# A minibinder against a DUF4178 domain

The surface covered by this minibinder lay on a DUF4178 domain-containing protein from Desulfobacterales. Exposed β-strands offered aromatic and aliphatic side chains beside a short run of glycines, and acidic loops bordered the patch. The 63-residue binder met this surface with a helix and a neighbouring strand.

Target sequence: MGWREFFGIRKKDRRQDVGTPAKGPAAQVTDLTLSDIKVGYLLDHDMKTWEVTAYHYYDWGDGGNLTHEWQLNSADDTLYLEKTSDDETEWSVSRPIPFKRLGAGVRNHILEKEDPPDEIEFEDRIYHLNEFGGGKFFKDGKGPGREFLVWDYEDESGECFLSIQQWDEEDFEASVGHWVEAYQFTNILPRM

Starting binder sequence: MVRRSRDFGSEFFEFDDFEDMRRRFRRLRKDFFRARRNGNAFEIFPFRPRNGSMYLFYRLLPR

Modelled complex:
């Protein structure tokens, strides 16, 4: 629920499919939507060309509620594109951050109080704890899955999020991200 | 409210209070890592149903 709700909250009026029409001799191959990307594909986003270099998924429980995650690499950057399809397909991008950048108080709060604080300030944004839960992570889309716990935060706008994962008693990871629309990814090219 | 039908060797909790669910999750987190130290698997699956209620359940998995 926590990770799913954080990534599954619908941006009901934001999804538009008009930005990436299929065309040309690869029309049947380029009937590809963002959902069809695979390792080795290329796509444009944010004025850069990215290669899909890895695929993973998260399983949030008994409903077949999955979050698909693609690692994207450009010449100078790495980005994680995620898709959750609860009632509607939603997309986000995120970047890992060193957990210690959240401050020693966050780690100590988890270890002493059994969860992180209600609010976290990071890079001039205040994030409020919105959801929490557990899931399984399937590296390369293969099992067995690795279990983890998660706390999801969102800023006041609801557009930006911060996530804390705990993979073992002292194994913490964090990430920050924001919601995106599929039309912001163009020129999808397979490498088959 | 603490347990719902269809649990298959699991505990299933329905919460109408975020802080109550959060308190339970803190306890489940401790139990999760204790089970892991003892070589047991343990799944935790919170989710939000359509009406805004939250559910938290877990299952101790066989080795």
């Amino acid at each position: 629920m926590g990770w799913r709700e954080f990534f599954g909250i619908r941006k009901k009026d934001r999804r538009q499919d008009v930005g990436t029409p299929a065309k040309g001799p690869a029309a049947q191959v380029t009937d590809l939507t963002l959902s069809d990307i695979k390792v080795g594909y290329l796509l444009d986003h944010d004025m850069k060309t990215w290669e899909v270099t890895a695929y993973h998924y998260y399983d949030w429980g008994d409903g077949g509620n999955l979050t698909h995650e693609w690692q994207l690499n450009s010449a100078d950057d790495t980005l994680y594109l995620e898709k959750t399809s609860d009632d509607e397909t939603e997309w986000s991008v995120s970047r890992p951050i060193p957990f210690k950048r959240l401050g020693a108080g966050v780690r100590n709060h988890i270890l002493e109080k059994e969860d992180p604080p209600d609010e976290i300030e990071f890079e001039d944004r205040i994030y409020h704890l919105n959801e929490f839960g557990g899931g399984k992570f399937f590296k390369d889309g293969k099992g067995p899955g690795r279990e983890f716990l998660v706390w999801d935060y969102e800023d006041e706008s609801g557009e930006c999020f911060l996530s804390i994962q705990q993979w073992d008693e002292e194994d913490f990871e964090a990430s920050v991200g924001h919601w995106v629309e599929a039309y912001q990814f163009t020129n999808i090219l397979p490498r088959m | 409210m603490v347990r719902r039908s269809r649990d298959f060797g699991s505990e299933f909790f329905e919460f109408d209070d975020f802080e109550d669910m959060r308190r339970r999750f803190r306890r489940l987190r401790k139990d999760f890592f204790r089970a892991r130290r003892n070589g047991n698997a343990f799944e935790i699956f919170p989710f939000r149903p359509r009406n805004g209620s939250m559910y938290l359940f877990y299952r101790l998995l066989p080795r």

All structures and binding outcomes here were computed, with no measured affinities behind them. Each variant was made by mutating the baseline, the best binder found up to that point.

In the starting model, the binder's helix laid Phe18, Met21, Phe25, Phe32 and Phe33 across the patch around target Phe132 and Leu149. Binder Arg22, Arg26 and Arg29 formed salt bridges with the target loop bearing Glu114, Asp115 and Asp118.

## The acidic rim and the strand contacts

Changing Arg26 to Tyr together with Phe42 to Arg was predicted to be severely damaging. Binder Arg26 had rested against target Glu114 and formed a salt bridge with Asp115, whereas binder Phe42 had only grazed target Glu147. The variant could not be placed reliably. Removing a positive charge beside the acidic loop was a plausible cause, but the two mutations were not separated.

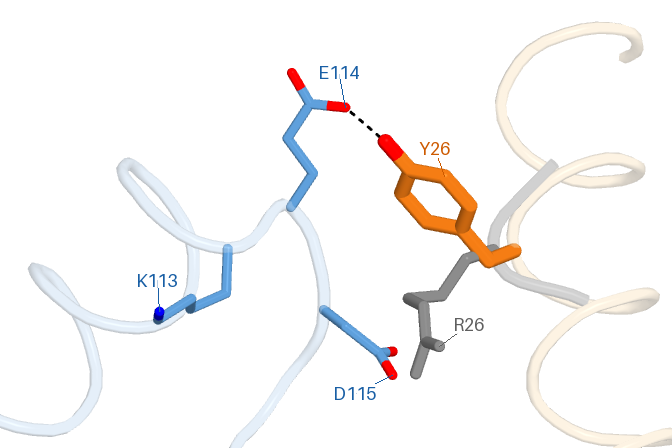
Arg26 to Tyr beside target Lys113, Glu114 and Asp115, with the old side chain in gray, the new one in orange and target residues in blue. Each close-up shows one of several predicted models, with close polar atoms joined by dashes; the discussion ignores those that don't recur across predictions.

With Asp31 to Leu and Phe57 to Trp, predicted affinity was higher. Position 31 made no lasting target contact in either form. At position 57, the larger indole ring lay against target Asp62, which phenylalanine had scarcely reached. Binder Arg36, Arg50 and Arg59 also gained salt bridges to target Glu147, Asp87 and Asp62, respectively. Neither mutation could be credited alone, and both entered the baseline.

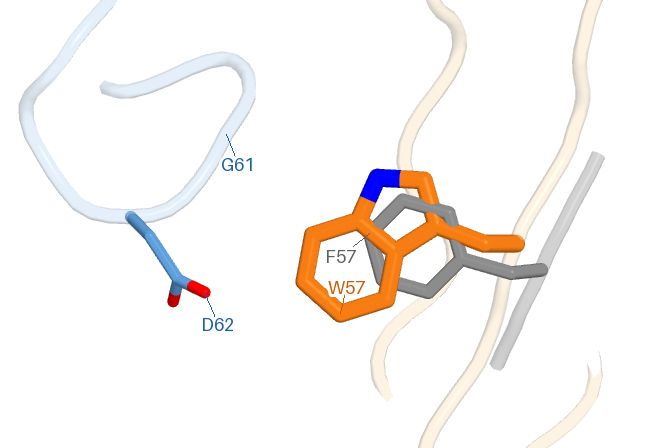
Phe57 to Trp beside target Gly61 and Asp62.

Phe18 to Trp combined with Phe45 to Tyr lowered predicted affinity. Binder Trp18 still met target Leu129 and Phe132 but lost Asn130, while binder Tyr45 preserved the packing against target Trp60 and Gly61. Contacts were also gained elsewhere, so the structure gave no clear explanation. The baseline was retained.

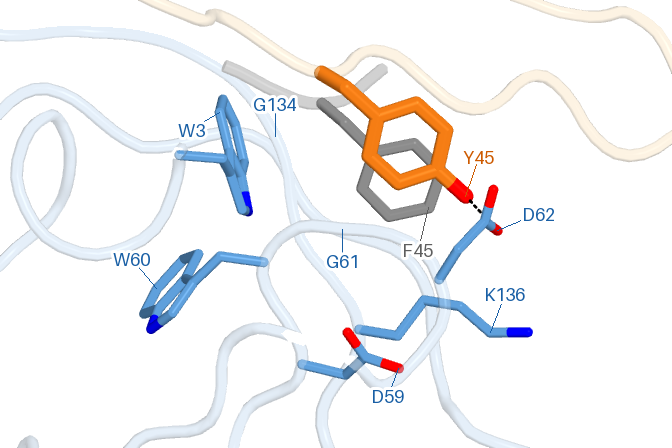
Phe45 to Tyr among target residues including Trp60, Gly61 and Lys136.

Phe45 to Tyr, now paired with Pro49 to Asp, was predicted to be advantageous. The tyrosine again occupied the phenylalanine's place against target Trp60 and Gly61, and binder position 49 had no persistent partner before or after. The contacts did not explain the gain, although replacing proline might have relaxed the strand. Both mutations were carried forward.

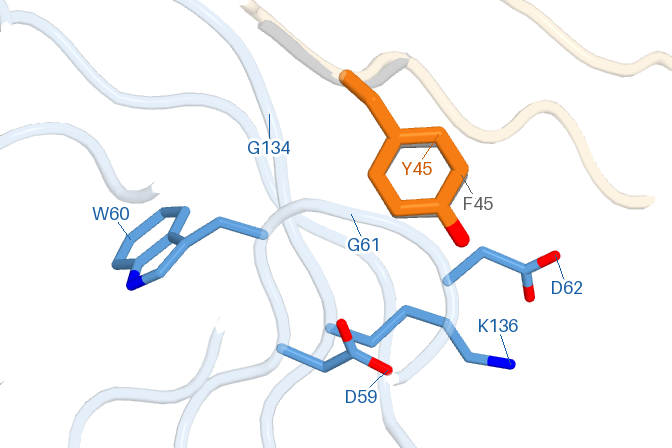
Phe45 to Tyr with target Asp59, Trp60, Gly61, Asp62, Gly134 and Lys136.

## The binding face of the helix

Lys30 to Arg was predicted to be tolerated, with no real gain, and was not adopted. Lysine had simply lain against target Glu114, whereas arginine added a salt bridge. However, binder Arg29 lost both its packing and its bridge to the same glutamate, suggesting that one interaction had merely replaced another.

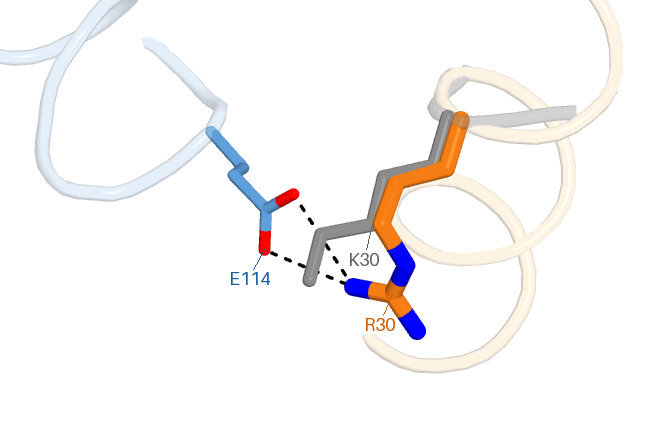
Lys30 to Arg beside target Glu114.

Predicted affinity was far lower after Phe33 to Tyr and Arg36 to Pro. Binder Phe33 had contacted target Leu149, Gln166, Asp168 and Glu169, and binder Arg36 had hydrogen-bonded to the backbone of target Glu147 and Trp167. No dependable binding mode emerged. Proline cannot donate those bonds and tends to disrupt helices, making it the likelier culprit, though the tyrosine may have contributed.

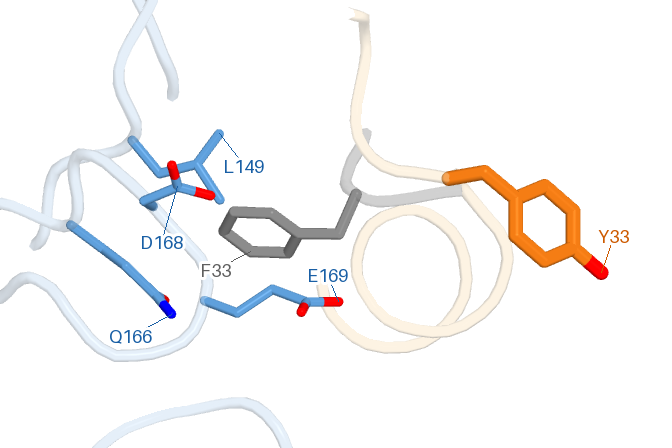
Phe33 to Tyr, superimposed on the earlier pose, near target Leu149, Gln166, Asp168 and Glu169.

The variant carrying Arg22 to Met and Phe47 to Tyr had much lower predicted affinity. Methionine preserved the packing against target Leu129 and Phe132, but lost the salt bridges to Asp115 and Asp118 and the hydrogen bond to the Pro116 backbone. Binder position 47 also lost a glancing contact with target Phe6. Arginine probably suited position 22 because its hydrocarbon stem could cover nonpolar surface while its charged tip reached the acidic loop.

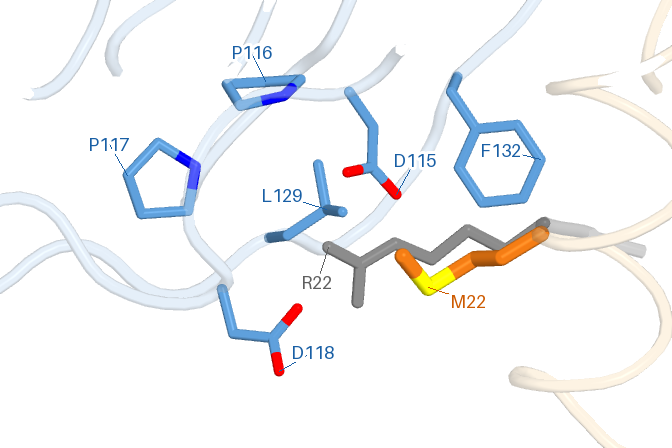
Arg22 to Met among target Asp115, Pro116, Pro117, Asp118, Leu129 and Phe132.

On its own, Phe32 to Arg was predicted to be highly damaging. The ring had covered target Glu147, Phe148 and Leu149, and without it the binder's position became uncertain. Despite the nearby glutamate, this site appeared to need nonpolar packing more than a complementary charge.

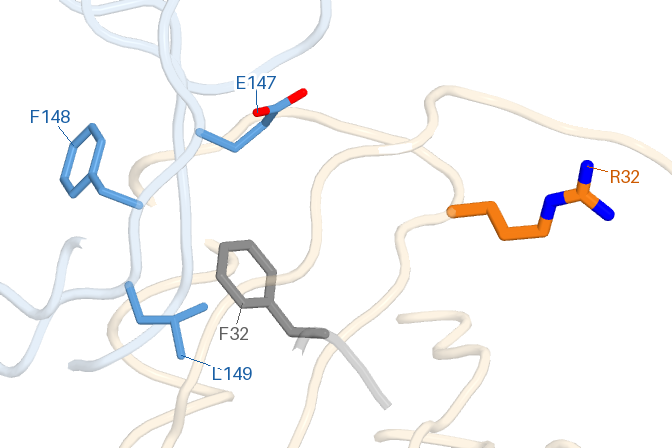
Phe32 to Arg, overlaid on the earlier pose, beside target Glu147, Phe148 and Leu149.

Combining Met21 to Phe with Phe32 to Arg also gave far lower predicted affinity. Binder Met21 had lain against target Phe132, but the new complex was too uncertain for contacts to be assigned. Since Arg32 alone had caused a large loss, little could be learned about Phe21 except that it provided no rescue.

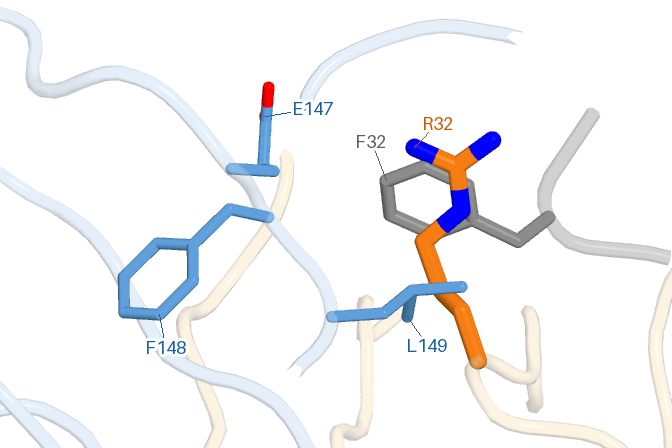
Phe32 to Arg in the double variant, placed on the earlier pose, with target Glu147, Phe148 and Leu149.

Phe32 to Tyr was predicted to be damaging, though less so than arginine. Tyrosine held on to target Leu149 but lost Glu147 and Phe148, and new packing between binder Arg37 and target Glu169 did not compensate. The added hydroxyl may have prevented the ring from seating as before. The baseline kept its phenylalanine.

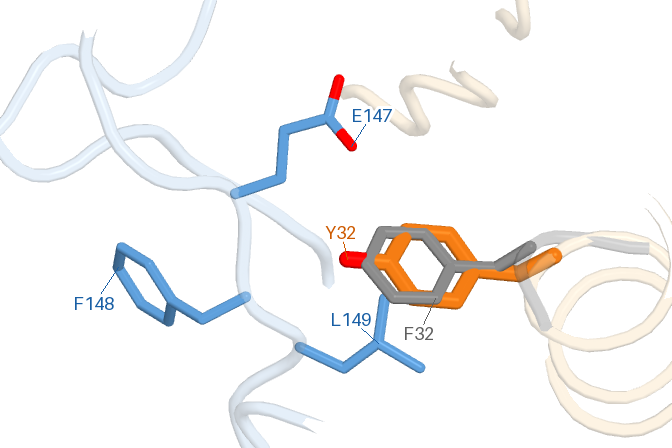
Phe32 to Tyr against target Glu147, Phe148 and Leu149.

## The central strand and the periphery

Pro46 to Ala raised predicted affinity and joined the baseline. Proline had packed against target Phe6 and Gly133, whereas alanine only brushed target Trp60, Phe132 and Gly133. Binder Arg36 also lost its hydrogen bond to the target Glu147 backbone. The contacts therefore did not account for the gain; relief of proline's backbone constraint within a strand was one possible reason.

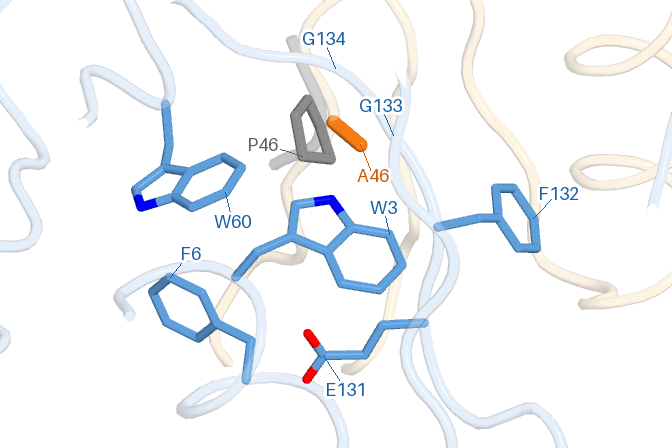
Pro46 to Ala amid target residues including Phe6, Trp60, Phe132 and Gly133.

Phe18 to Trp with Arg27 to Glu left predicted affinity about level, and the baseline stood. This time binder Trp18 retained target Leu129, Asn130 and Phe132 and added Glu131, while binder position 27 had no stable contact in either form. Binder Ile44 gained packing against target Leu149, but binder Arg59 lost its bridge to target Asp62. The larger ring thus seemed acceptable in this setting.

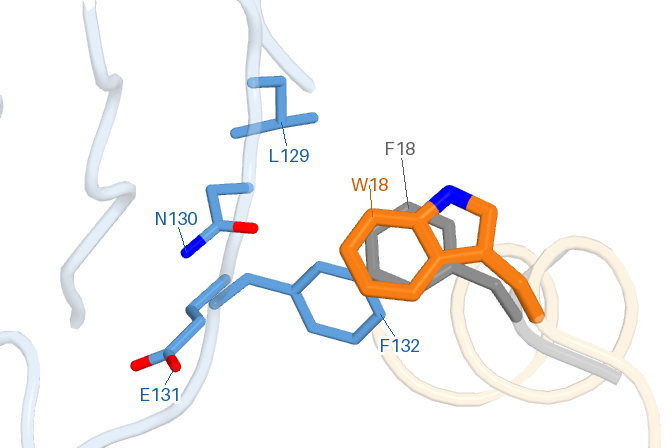
Phe18 to Trp beside target Leu129, Asn130, Glu131 and Phe132.

The charge swap of Arg6 to Glu and Asp7 to Arg was predicted to be neutral and was not kept. Both positions lay in a binder loop that made no sustained contact with the target before or after, which probably explained the indifference.

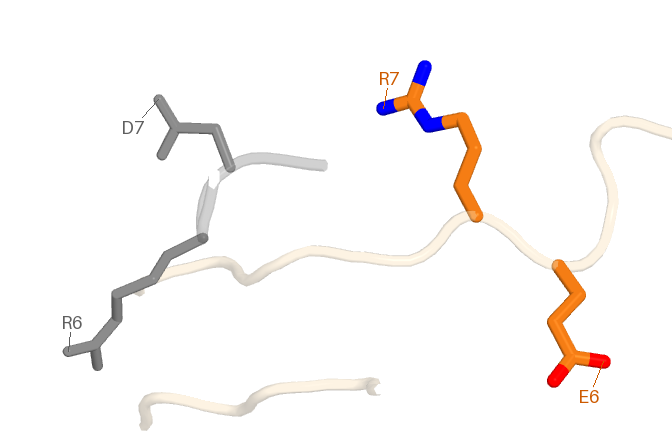
Arg6 to Glu and Asp7 to Arg, with the old binder overlaid on the new pose and no target residue near enough to draw.

When Asp7 to Arg accompanied Lys30 to Arg, predicted affinity hardly moved. Position 7 remained without a partner, and binder Arg30 again acquired a salt bridge to target Glu114 as binder Arg29 lost its own. Neither mutation was retained.

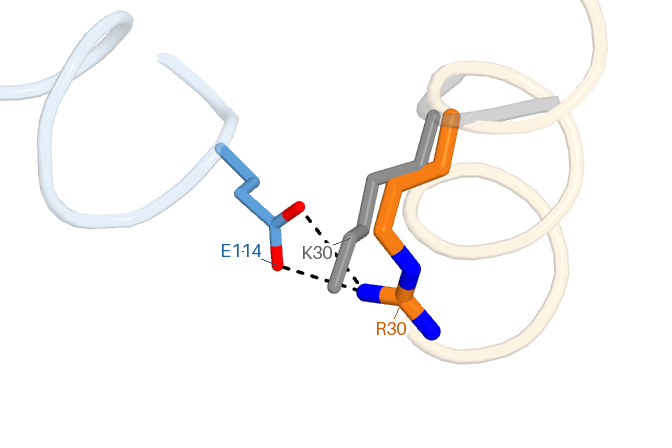
Lys30 to Arg in the double variant, next to target Glu114.

Lys30 to Arg with Ile44 to Leu was predicted to be tolerated but did not displace the baseline. Leucine preserved the main-chain hydrogen bond to target Gly134 and added packing against Leu149. Binder Arg37, Tyr45 and Trp57 gained contacts with target Glu169, Gly135 and Gly61, respectively. Meanwhile, the bridge to target Glu114 passed from binder Arg29 to Arg30, and binder Arg59 lost its bridge to target Asp62. These gains and losses may have cancelled.

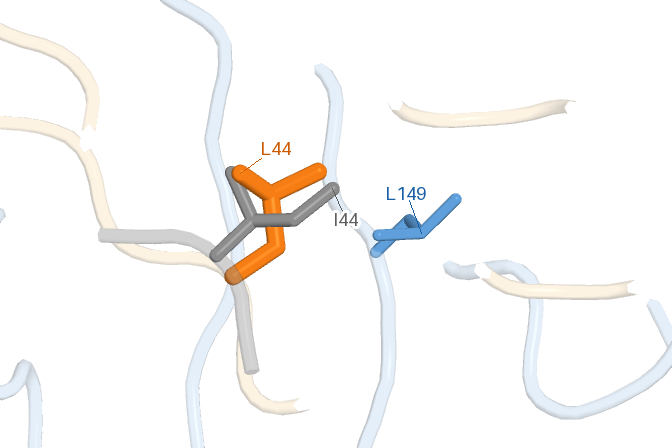
Ile44 to Leu beside target Leu149.

## Helix and strand around the nonpolar patch

Arg22 to Tyr together with Tyr45 to Gln sharply lowered predicted affinity, and no reliable complex was obtained. Tyrosine could not reproduce the arginine's salt bridges to target Asp115 and Asp118, while glutamine removed the ring that had covered target Trp60 and Gly61. Either loss could have mattered, although the result agreed with the earlier replacement of binder Arg22.

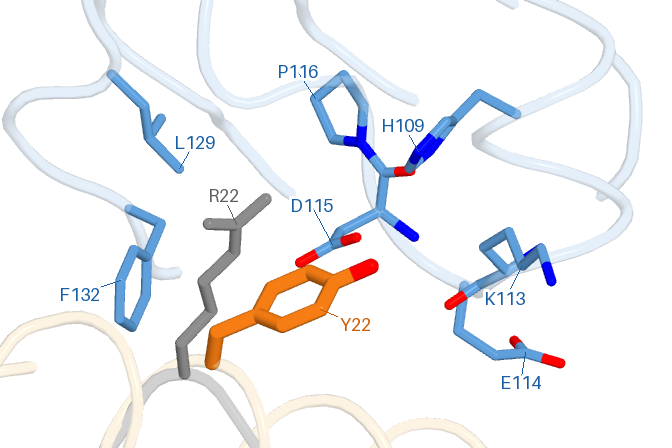
Arg22 to Tyr, superimposed on the earlier pose, near target residues including Asp115, Pro116, Leu129 and Phe132.

The pair Ala46 to Lys and Arg48 to Tyr was predicted to be damaging. Where alanine had made only light contact, lysine formed a salt bridge with target Glu131 and a hydrogen bond to the Phe132 backbone. Binder Tyr48 kept target Phe6, lost Phe7 and hydrogen-bonded to Glu131, and binder Arg59 lost its bridge to target Asp62. The new polar bonds perhaps failed to repay these losses and the cost of shedding water.

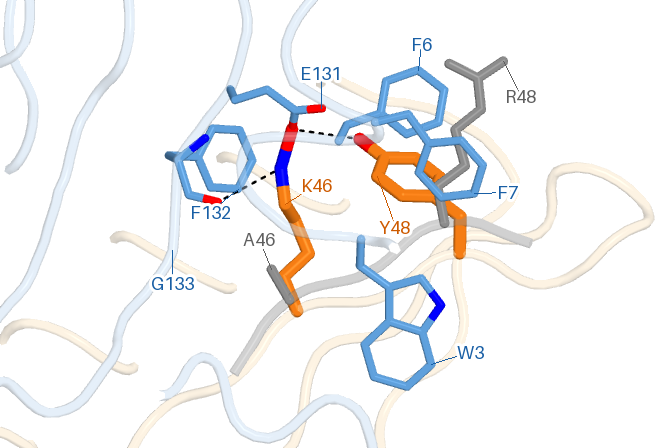
Ala46 to Lys and Arg48 to Tyr near target residues including Phe6, Phe7, Glu131 and Phe132.

With Phe32 to Leu and Phe42 to Lys, predicted affinity was far lower. Leucine reached target Leu149 but not Glu147 or Phe148, and binder position 42 still only skimmed target Glu147. Although the strand gained some packing, binder Ile44 lost its main-chain bond to target Gly134, and binder Arg59 its bridge to target Asp62. The result fitted a need for phenylalanine at position 32, without excluding harm from Lys42.

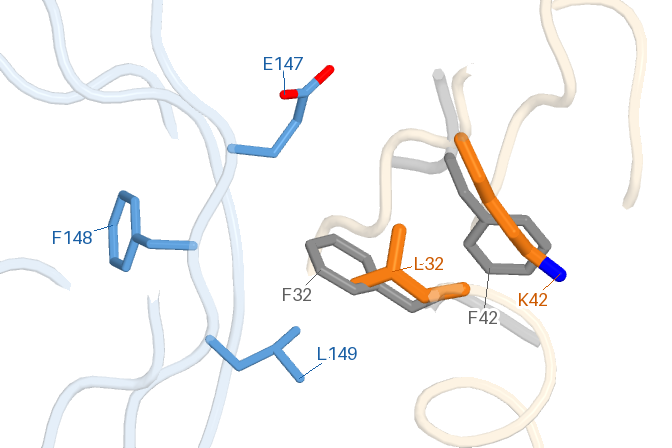
Phe32 to Leu and Phe42 to Lys beside target Glu147, Phe148 and Leu149.

## The interface as a whole

The best design combined Asp31 to Leu, Phe45 to Tyr, Pro46 to Ala, Pro49 to Asp and Phe57 to Trp. Its predicted affinity was far higher than that of the starting binder, and its interface was modelled with confidence.

Final binder sequence: MVRRSRDFGSEFFEFDDFEDMRRRFRRLRKLFFRARRNGNAFEIYAFRDRNGSMYLWYRLLPR

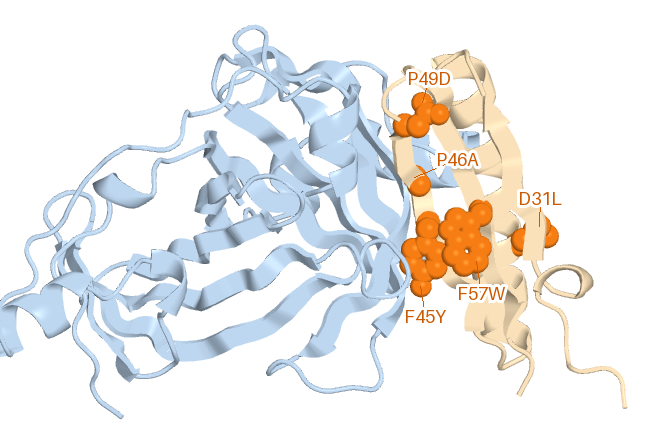
The final complex, with the target in pale blue, the binder in pale orange and side chains that differ from the start as orange spheres.

The predictions favored a helix presenting nonpolar side chains at positions 18, 21, 25, 32 and 33 to the patch around target Phe132, Leu149 and Trp151, with the clearest preference being for phenylalanine at 32. Binder arginines at 22, 26, 29, 36 and 37 matched the acidic rim. Along the strands, the favored design bonded its Ile44 backbone to target Gly134, placed aromatic rings at 45 and 57 against the target loop from Trp60 to Asp62, and had alanine in place of proline at 46.

The predictions argued against a charged or hydroxyl-bearing residue at binder position 32. With less certainty, because the mutations came in pairs, they also discouraged leucine there, removal of Arg22 or Arg26, proline within the helix, and a positive charge at 42 or 46. Additional contacts brought no predicted benefit in themselves, especially when a new salt bridge merely took a neighbour's partner.